# Designing a minibinder for the protein TusC homolog

Target, the protein TusC homolog: MSKICIINTRPPYGSTAAKDALDTALVSASYDQDTSLLFLGDGIYQLMKGQQPEALPQKNPGAMFQALEMYGIENVLLCLEDMLDRGLQESDLTIPVQLLARKEIGGWLGQQDRVFNF

Starting binder: MSKKTKEDFVALFAEIYESIFGPSEFLEEALYAVLEKQSKETLLKGLEGLEEVIDEEDKEKIEELKKLVKNA

Predicted structure:
């Protein structure tokens, strides 16, 4: 079982990055890889509750993160400083996360067999 | 879970996922793997979490998915 990390760095709208990352994570987990998600920078916005008004057409892609346990993805991590820099707190997020200090991220990534950045 | 029930679950869940993200080439294969590996309890827990945050228009589909799992 390989340890796979999917890094999310981009916001939920304006590109296909969030979709591509989630597809990759789901496929990885379906093949019995030890799959983790790491949210950095603007990627943290993918996890926000209470999306903006549905004034424009897109459904909240963050809702699907609630199904991660169903896929066997139990490790969701987030940079503490990046969250705080954006004025967010854990209660703003749709799912529970493990907070990592920025200084811890390199060491944690070093434990992974593969890392995919989106 | 019967073959028909699995097919019904996969079709309905894929309808929700693809309405959010667009077509996904590997989604159905991943869903069949999920249904083979996960307990009824784990499936229901994931669906309940999803239902709490998903758009109202999809909540009826989530309830149907929960029924498919419960009746399996």
């Amino acid at each position: 079982m390989s340890k796979i990390c999917i890094i999310n760095t981009r916001p939920p709208y304006g590109s296909t990055a969030a979709k591509d990352a989630l597809d990759t994570a789901l496929v990885s987990a379906s093949y019995d890889q030890d799959t983790s998600l790491l949210f950095l920078g603007d990627g943290i916005y993918q996890l926000m509750k209470g999306q903006q008004p549905e004034a424009l057409p897109q459904k909240n892609p963050g809702a699907m993160f609630q199904a991660l346990e169903m896929y066997g993805i139990e490790n969701v991590l987030l940079c503490l400083e990046d969250m705080l820099d954006r004025g967010l707190q854990e209660s703003d997020l749709t799912i529970p996360v493990q907070l990592l200090a920025r200084k811890e991220i390199g060491g944690w990534l070093g434990q992974q067999d593969r890392v995919f950045n989106f | 879970m019967s073959k028909k029930t699995k097919e019904d679950f996969v079709a309905l869940f894929a309808e929700i996922y693809e309405s959010i993200f667009g077509p996904s080439e590997f989604l159905e294969e991943a869903l069949y793997a999920v249904l083979e590996k996960q307990s009824k309890e784990t499936l229901l827990k994931g669906l309940e979490g999803l239902e709490e945050v998903i758009d109202e228009e999809d909540k009826e589909k989530i309830e149907e998915l929960k029924k498919l799992v419960k009746n399996a």

All structures and binding outcomes here are computed predictions, and none has been measured.

## F to W at position 21, E to R at position 29

What happens when the binder's first helix takes a tryptophan and its second an arginine?

Result: The pair is predicted to be tolerated, with no clear gain, so the starting design remains the parent, the best design so far. W21 keeps the phenylalanine's contacts with target K19, L22, P61 and M64 and adds A18. R29 preserves a hydrogen bond to target Y31 and also leans against it.

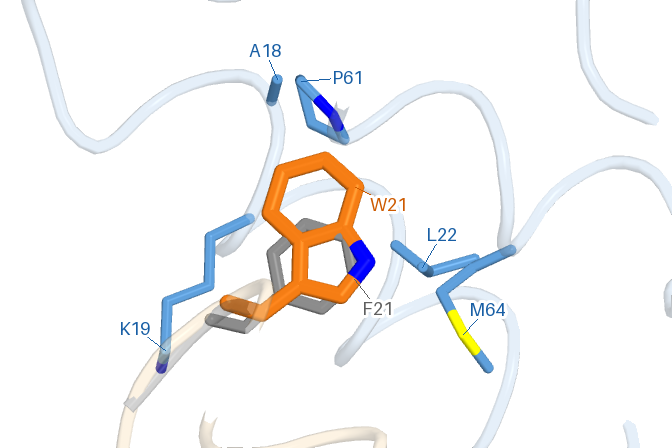
F to W at position 21 beside target A18, K19, L22, P61 and M64, with the old side chain gray, the new one orange and target residues blue. In every panel, a dashed line is a polar contact in that particular model; some don't hold up in repeat predictions, and the text doesn't count them.

## V to F at position 34, T to S at position 42

How does the binder fare with a larger side chain in helix 2 and a smaller one in helix 3?

Result: The modelled interface improves greatly, and this mutant becomes the parent. V34 lay against target M70 and Y71, whereas F34 keeps Y71 and reaches L26, A29 and S30. S42 meets target E69, which threonine only grazed. The ring plausibly covers hydrophobic surface beyond valine's reach, though the changes share the credit.

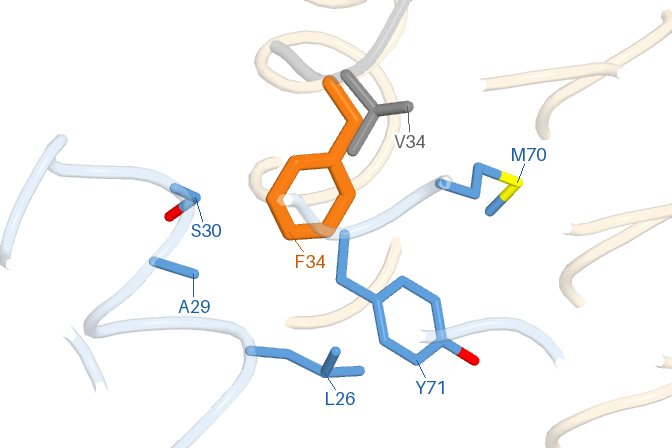
V to F at position 34, with target L26, A29, S30, M70 and Y71.

## P to G at position 23, L to I at position 31

What follows from glycine in the loop after helix 1 and isoleucine in helix 2?

Result: The mutant is predicted to bind far worse, with no reliable placement on the target. The backbone of P23 hydrogen-bonded to target K19, while L31 only brushed M70. Glycine may loosen the loop, or isoleucine may disturb the helix.

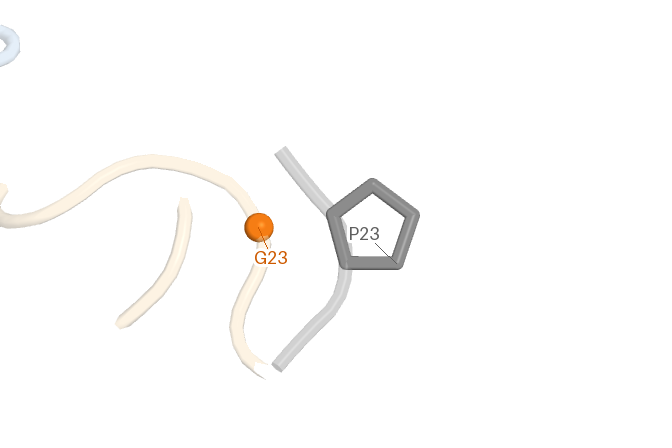
P to G at position 23, with no target residue close enough to draw.

## F to S at position 34, G to L at position 49

What do serine in helix 2 and leucine in helix 3 bring?

Result: The modelled interface deteriorates sharply. S34 touches target Y71 and hydrogen-bonds to its backbone, but loses the ring's contacts with L26, A29 and S30. L49 rests on target Q66, which glycine hardly reached. The lost coverage is a plausible cause, although leucine may contribute.

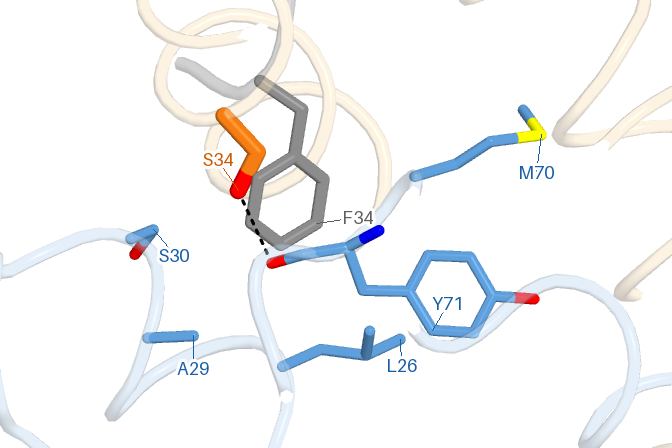
F to S at position 34, with target L26, A29, S30, M70 and Y71.

## V to Y at position 53

How does an aromatic ring suit this spot in helix 3?

Result: The mutant underperforms in silico. Y53 retains valine's contacts with target A63 and Q66 and adds T94, while binder K37 shifts its hydrogen bond from the backbone of target A29 to that of S30. The contacts do not explain the decline.

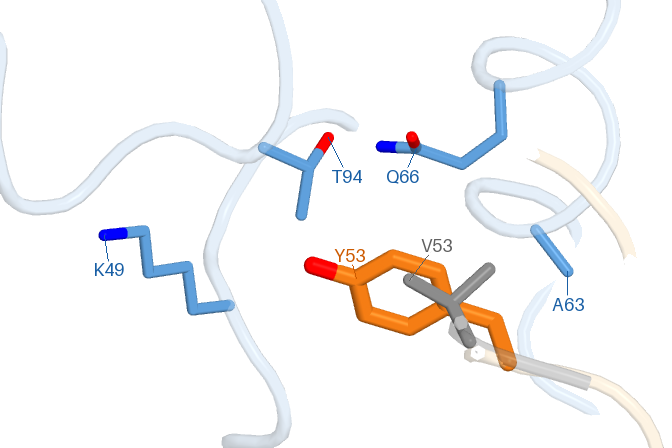
V to Y at position 53, with target K49, A63, Q66 and T94.

## F to R at position 21

What does a positive charge do here in helix 1?

Result: The change is predicted to be severely damaging, leaving the binder's position uncertain. F21 sat among target K19, L22, P61 and M64. Arginine probably suits this largely nonpolar patch poorly, and may repel K19.

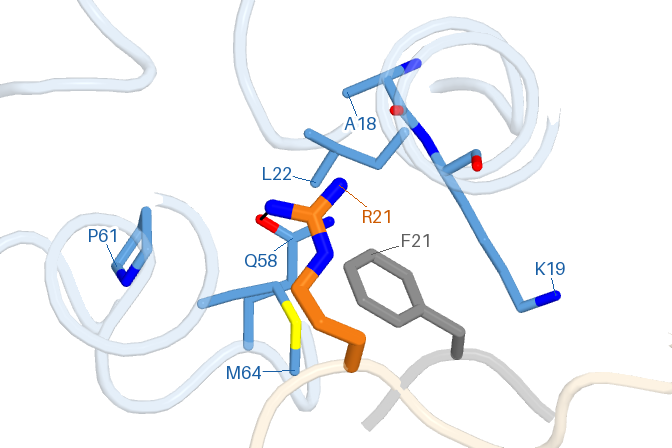
F to R at position 21, with target A18, K19, L22, Q58, P61 and M64.

## L to Y at position 50, D to V at position 55

How do tyrosine in helix 3 and valine in the following loop perform?

Result: This is expected to be a much weaker binder, and no dependable complex emerges. L50 nestled against target A63 and M64, while D55 skimmed Q52 and K59. Tyrosine may be too bulky, but the lost aspartate could also matter.

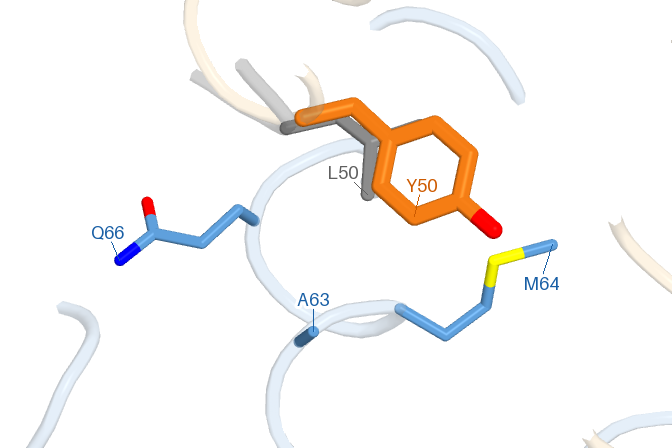
L to Y at position 50, with target A63, M64 and Q66.

## G to A at position 46

What difference does one methyl group make in helix 3?

Result: The mutant is predicted to bind far worse and cannot be placed with confidence. G46 lightly touched target Q66, A67, E69 and M70. The helices probably approach so closely here that even alanine crowds them.

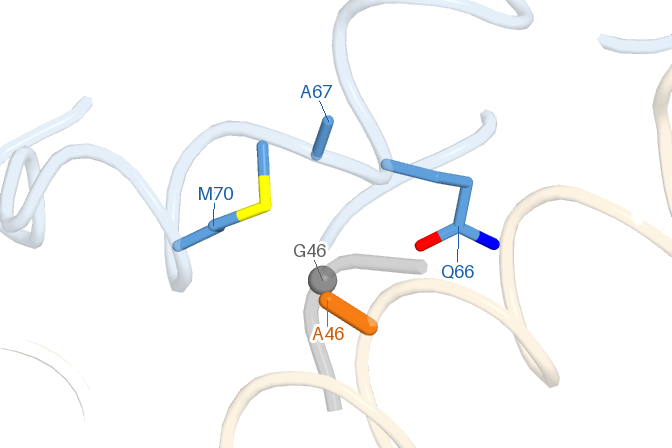
G to A at position 46, with target Q66, A67 and M70.

## S to E at position 19

How does a negative charge fare in helix 1?

Result: The modelled interface deteriorates. E19 lies against target K59, which serine scarcely touched, but forms no salt bridge. The contacts offer no clear reason for the loss, though they show that neighboring opposite charges need not pair.

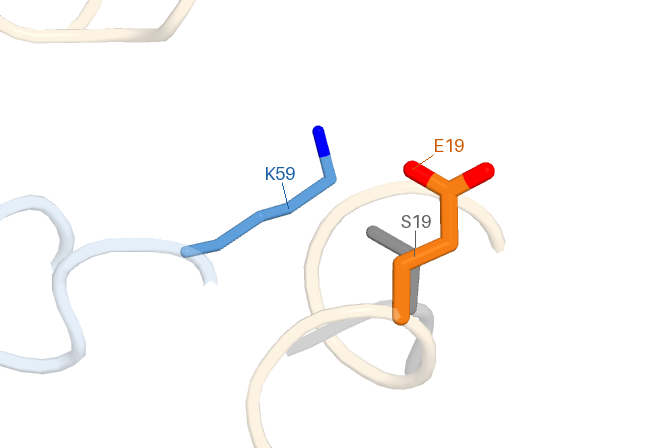
S to E at position 19, with target K59.

## I to S at position 20, L to I at position 50

What comes of a polar residue in helix 1 and a reshaped hydrophobic one in helix 3?

Result: The pair is predicted to be damaging. I20 covered target K59, P61 and M64, but S20 only brushes K59. I50 keeps leucine's contacts with target A63 and M64 and adds A67. Lost packing at position 20 seems the likelier cause, though neither change is isolated.

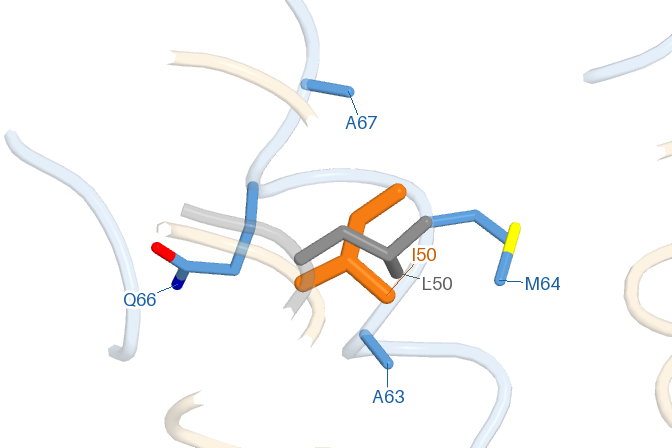
L to I at position 50, with target A63, M64, Q66 and A67.

## E to Q at position 29, L to F at position 47

What is the effect of glutamine in helix 2 with phenylalanine in helix 3?

Result: The mutant underperforms badly in silico, without a trustworthy binding arrangement. E29 hydrogen-bonded to target Y31, and L47 only grazed M70. Since arginine at position 29 was tolerated in an earlier pair, crowding by F47 seems more likely than a need for negative charge.

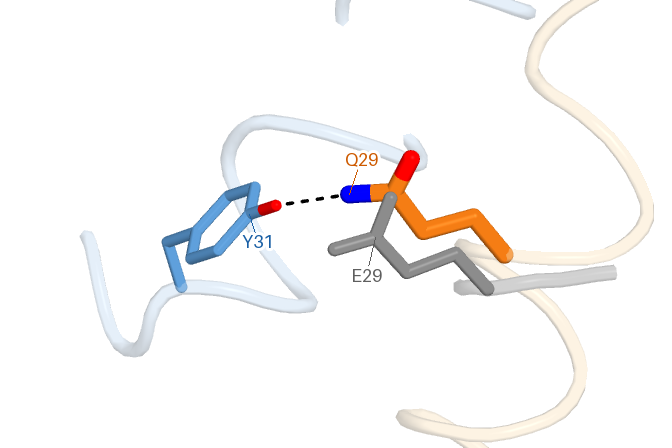
E to Q at position 29, with target Y31.

## F to S at position 21

How does a small polar side chain behave at this helix 1 position?

Result: A much weaker binder is expected, with no convincing docked structure. Serine presumably cannot replace the ring's contacts with target K19, L22, P61 and M64. Together with the tryptophan and arginine mutants, this suggests a need for nonpolar bulk.

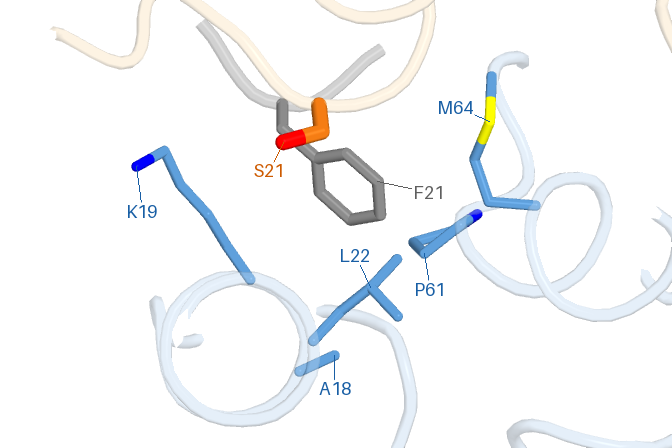
F to S at position 21, laid onto the parent's pose, with target A18, K19, L22, P61 and M64.

## F to L at position 13, E to Q at position 57

What happens with leucine in helix 1 and glutamine in helix 4?

Result: Predicted binding is far worse, and the binder's placement is unresolved. F13 pressed against target M70, and E57 formed a salt bridge with K59. Losing either the ring against methionine or the charge pair could be responsible.

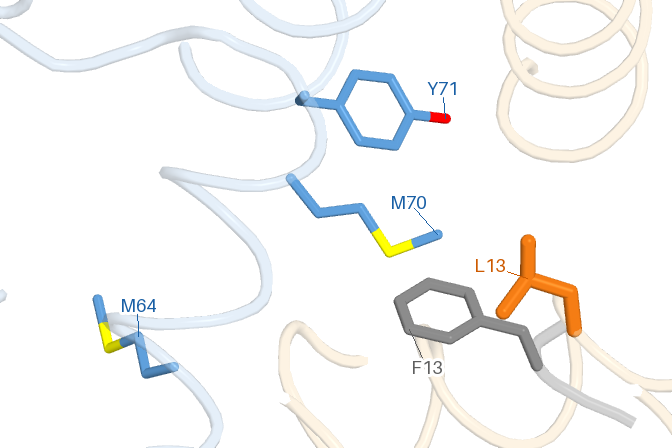
F to L at position 13, with target M64, M70 and Y71.

## Y to K at position 17, I to Y at position 54

How do lysine in helix 1 and tyrosine in the loop after helix 3 compare with the parent?

Result: The pair is predicted to be severely damaging, yielding no reliable complex. Y17 touched target L22, L26 and M64 and hydrogen-bonded to D23, while I54 skirted A63. Lysine could pair with D23 but probably cannot replace the ring's packing. Y54 may also interfere.

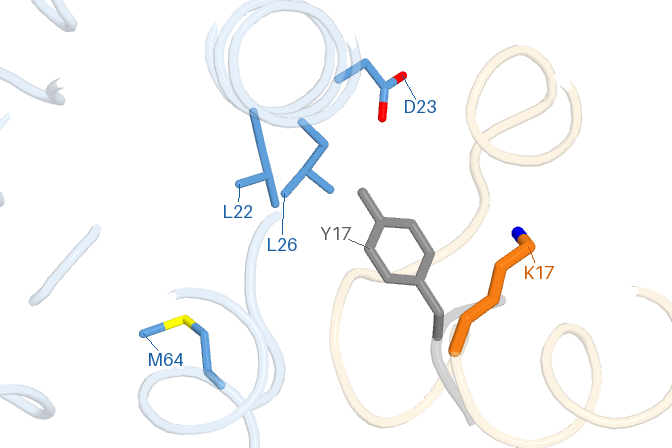
Y to K at position 17, with target L22, D23, L26 and M64.

## Q to R at position 38, K to N at position 45

What do arginine in the loop after helix 2 and asparagine in helix 3 do together?

Result: The mutant is predicted to bind far better and becomes the parent. Q38 hardly touched target E69, M70 and G72, whereas R38 hydrogen-bonds to the E69 backbone and lies against G72. N45 keeps lysine's contact with E69 and adds a hydrogen bond. Together they may secure the end of this target helix.

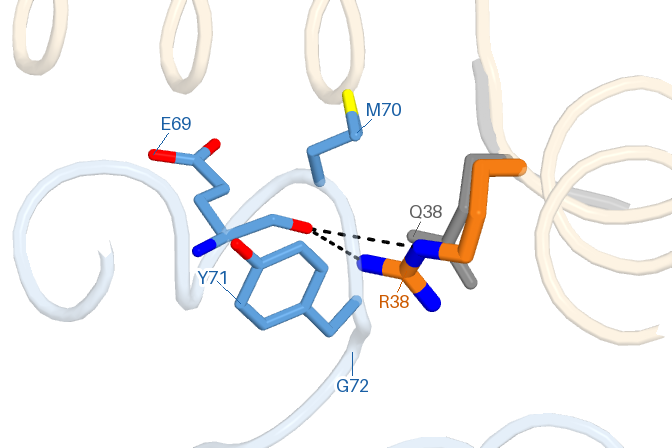
Q to R at position 38, with target E69, M70, Y71 and G72.

## I to F at position 20

How does a larger hydrophobic side chain fare here in helix 1?

Result: The modelled interface deteriorates sharply. F20 keeps target K59 and M64 and gains N60 and A63, but loses isoleucine's contact with P61. With serine also faring poorly in a pair, the site seems to favor isoleucine's size and shape.

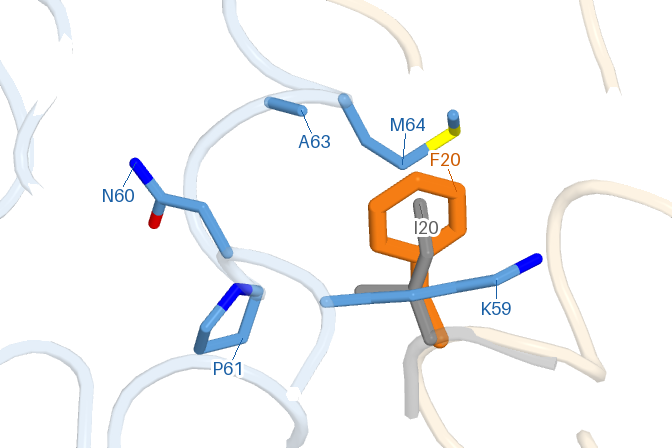
I to F at position 20, with target K59, N60, P61, A63 and M64.

## R to Q at position 38

What happens when this loop residue reverts while N45 stays?

Result: The mutant is expected to be a much weaker binder. Q38 still hydrogen-bonds to the backbone of target E69 but loses G72. This isolates arginine's importance alongside N45, perhaps through its longer reach or its charge near the acidic E69.

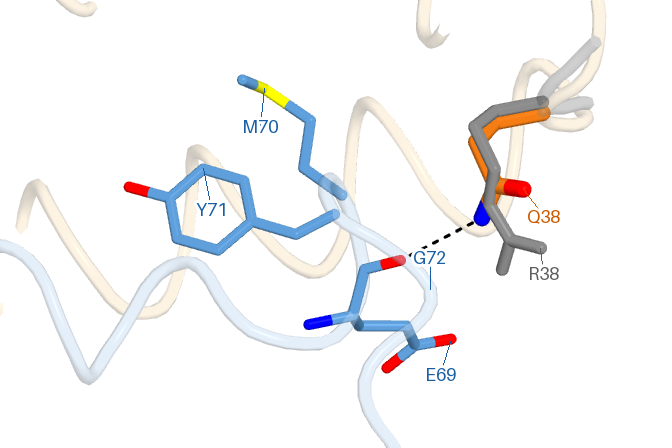
R to Q at position 38, with target E69, M70, Y71 and G72.

## F to T at position 26

How does a smaller, branched side chain suit helix 2?

Result: The change is predicted to be advantageous and is carried into the new parent. F26 only grazed target V27, while T26 sits against it. Threonine's compact shape may fit the valine more closely.

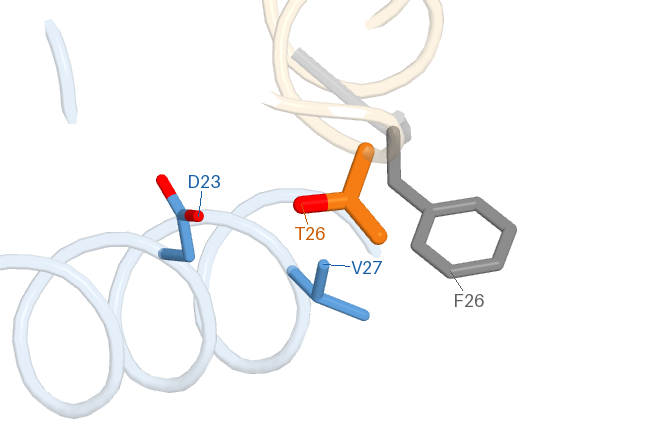
F to T at position 26, with target D23 and V27.

## D to Q at position 55

What does a neutral amide do in the loop after helix 3?

Result: The mutant is predicted to bind worse. Q55 rests on target K59 and hydrogen-bonds to it, where D55 made only slight contact. The contacts do not account for the decline, but losing negative charge near lysine might.

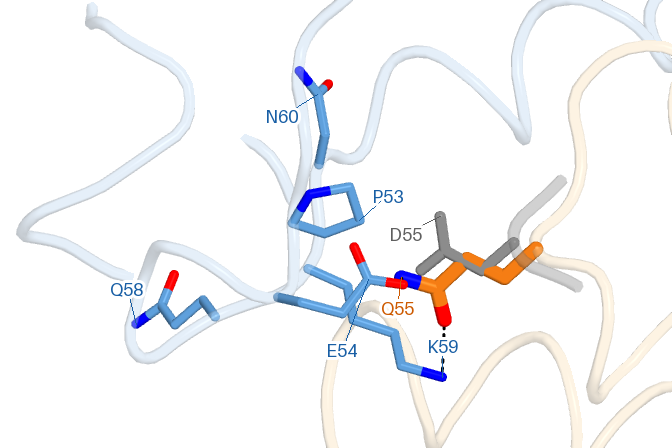
D to Q at position 55, with target P53, E54, Q58, K59 and N60.

## The overall best design

The best design carries T26, F34, R38, S42 and N45. It far outperforms the start in silico, with a confidently modelled interface.

Its sequence: MSKKTKEDFVALFAEIYESIFGPSETLEEALYAFLEKRSKESLLNGLEGLEEVIDEEDKEKIEELKKLVKNA

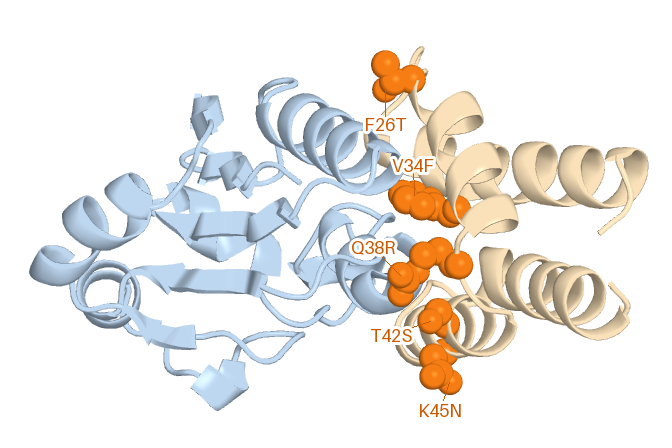
The whole final complex, with the target pale blue, the binder pale orange and side chains that differ from the start as orange spheres.

## What this target wants from a binder

The predictions favor a hydrophobic center: an aromatic ring at binder position 21 against target L22, P61 and M64, isoleucine at 20 beside P61, and compact valine at 53 against A63. Mutants with paired changes also support, less directly, F13 on target M70, Y17 by L22 and D23, F34 across L26 and Y71, and an aliphatic residue at 50.

Around that center, they favor binder R38 by target E69 and G72, accompanied by S42 and N45, and threonine at 26 against V27. Acidic binder residues at 55, 57 and 58 appear to suit target K59, with the latter two forming salt bridges.

The predictions argue against small polar or positively charged residues at binder position 21, larger rings in place of I20 or V53, glutamate at 19, and even a methyl group at G46. Added contacts alone do not ensure better predicted binding, so each side chain should match the space and chemistry of its site.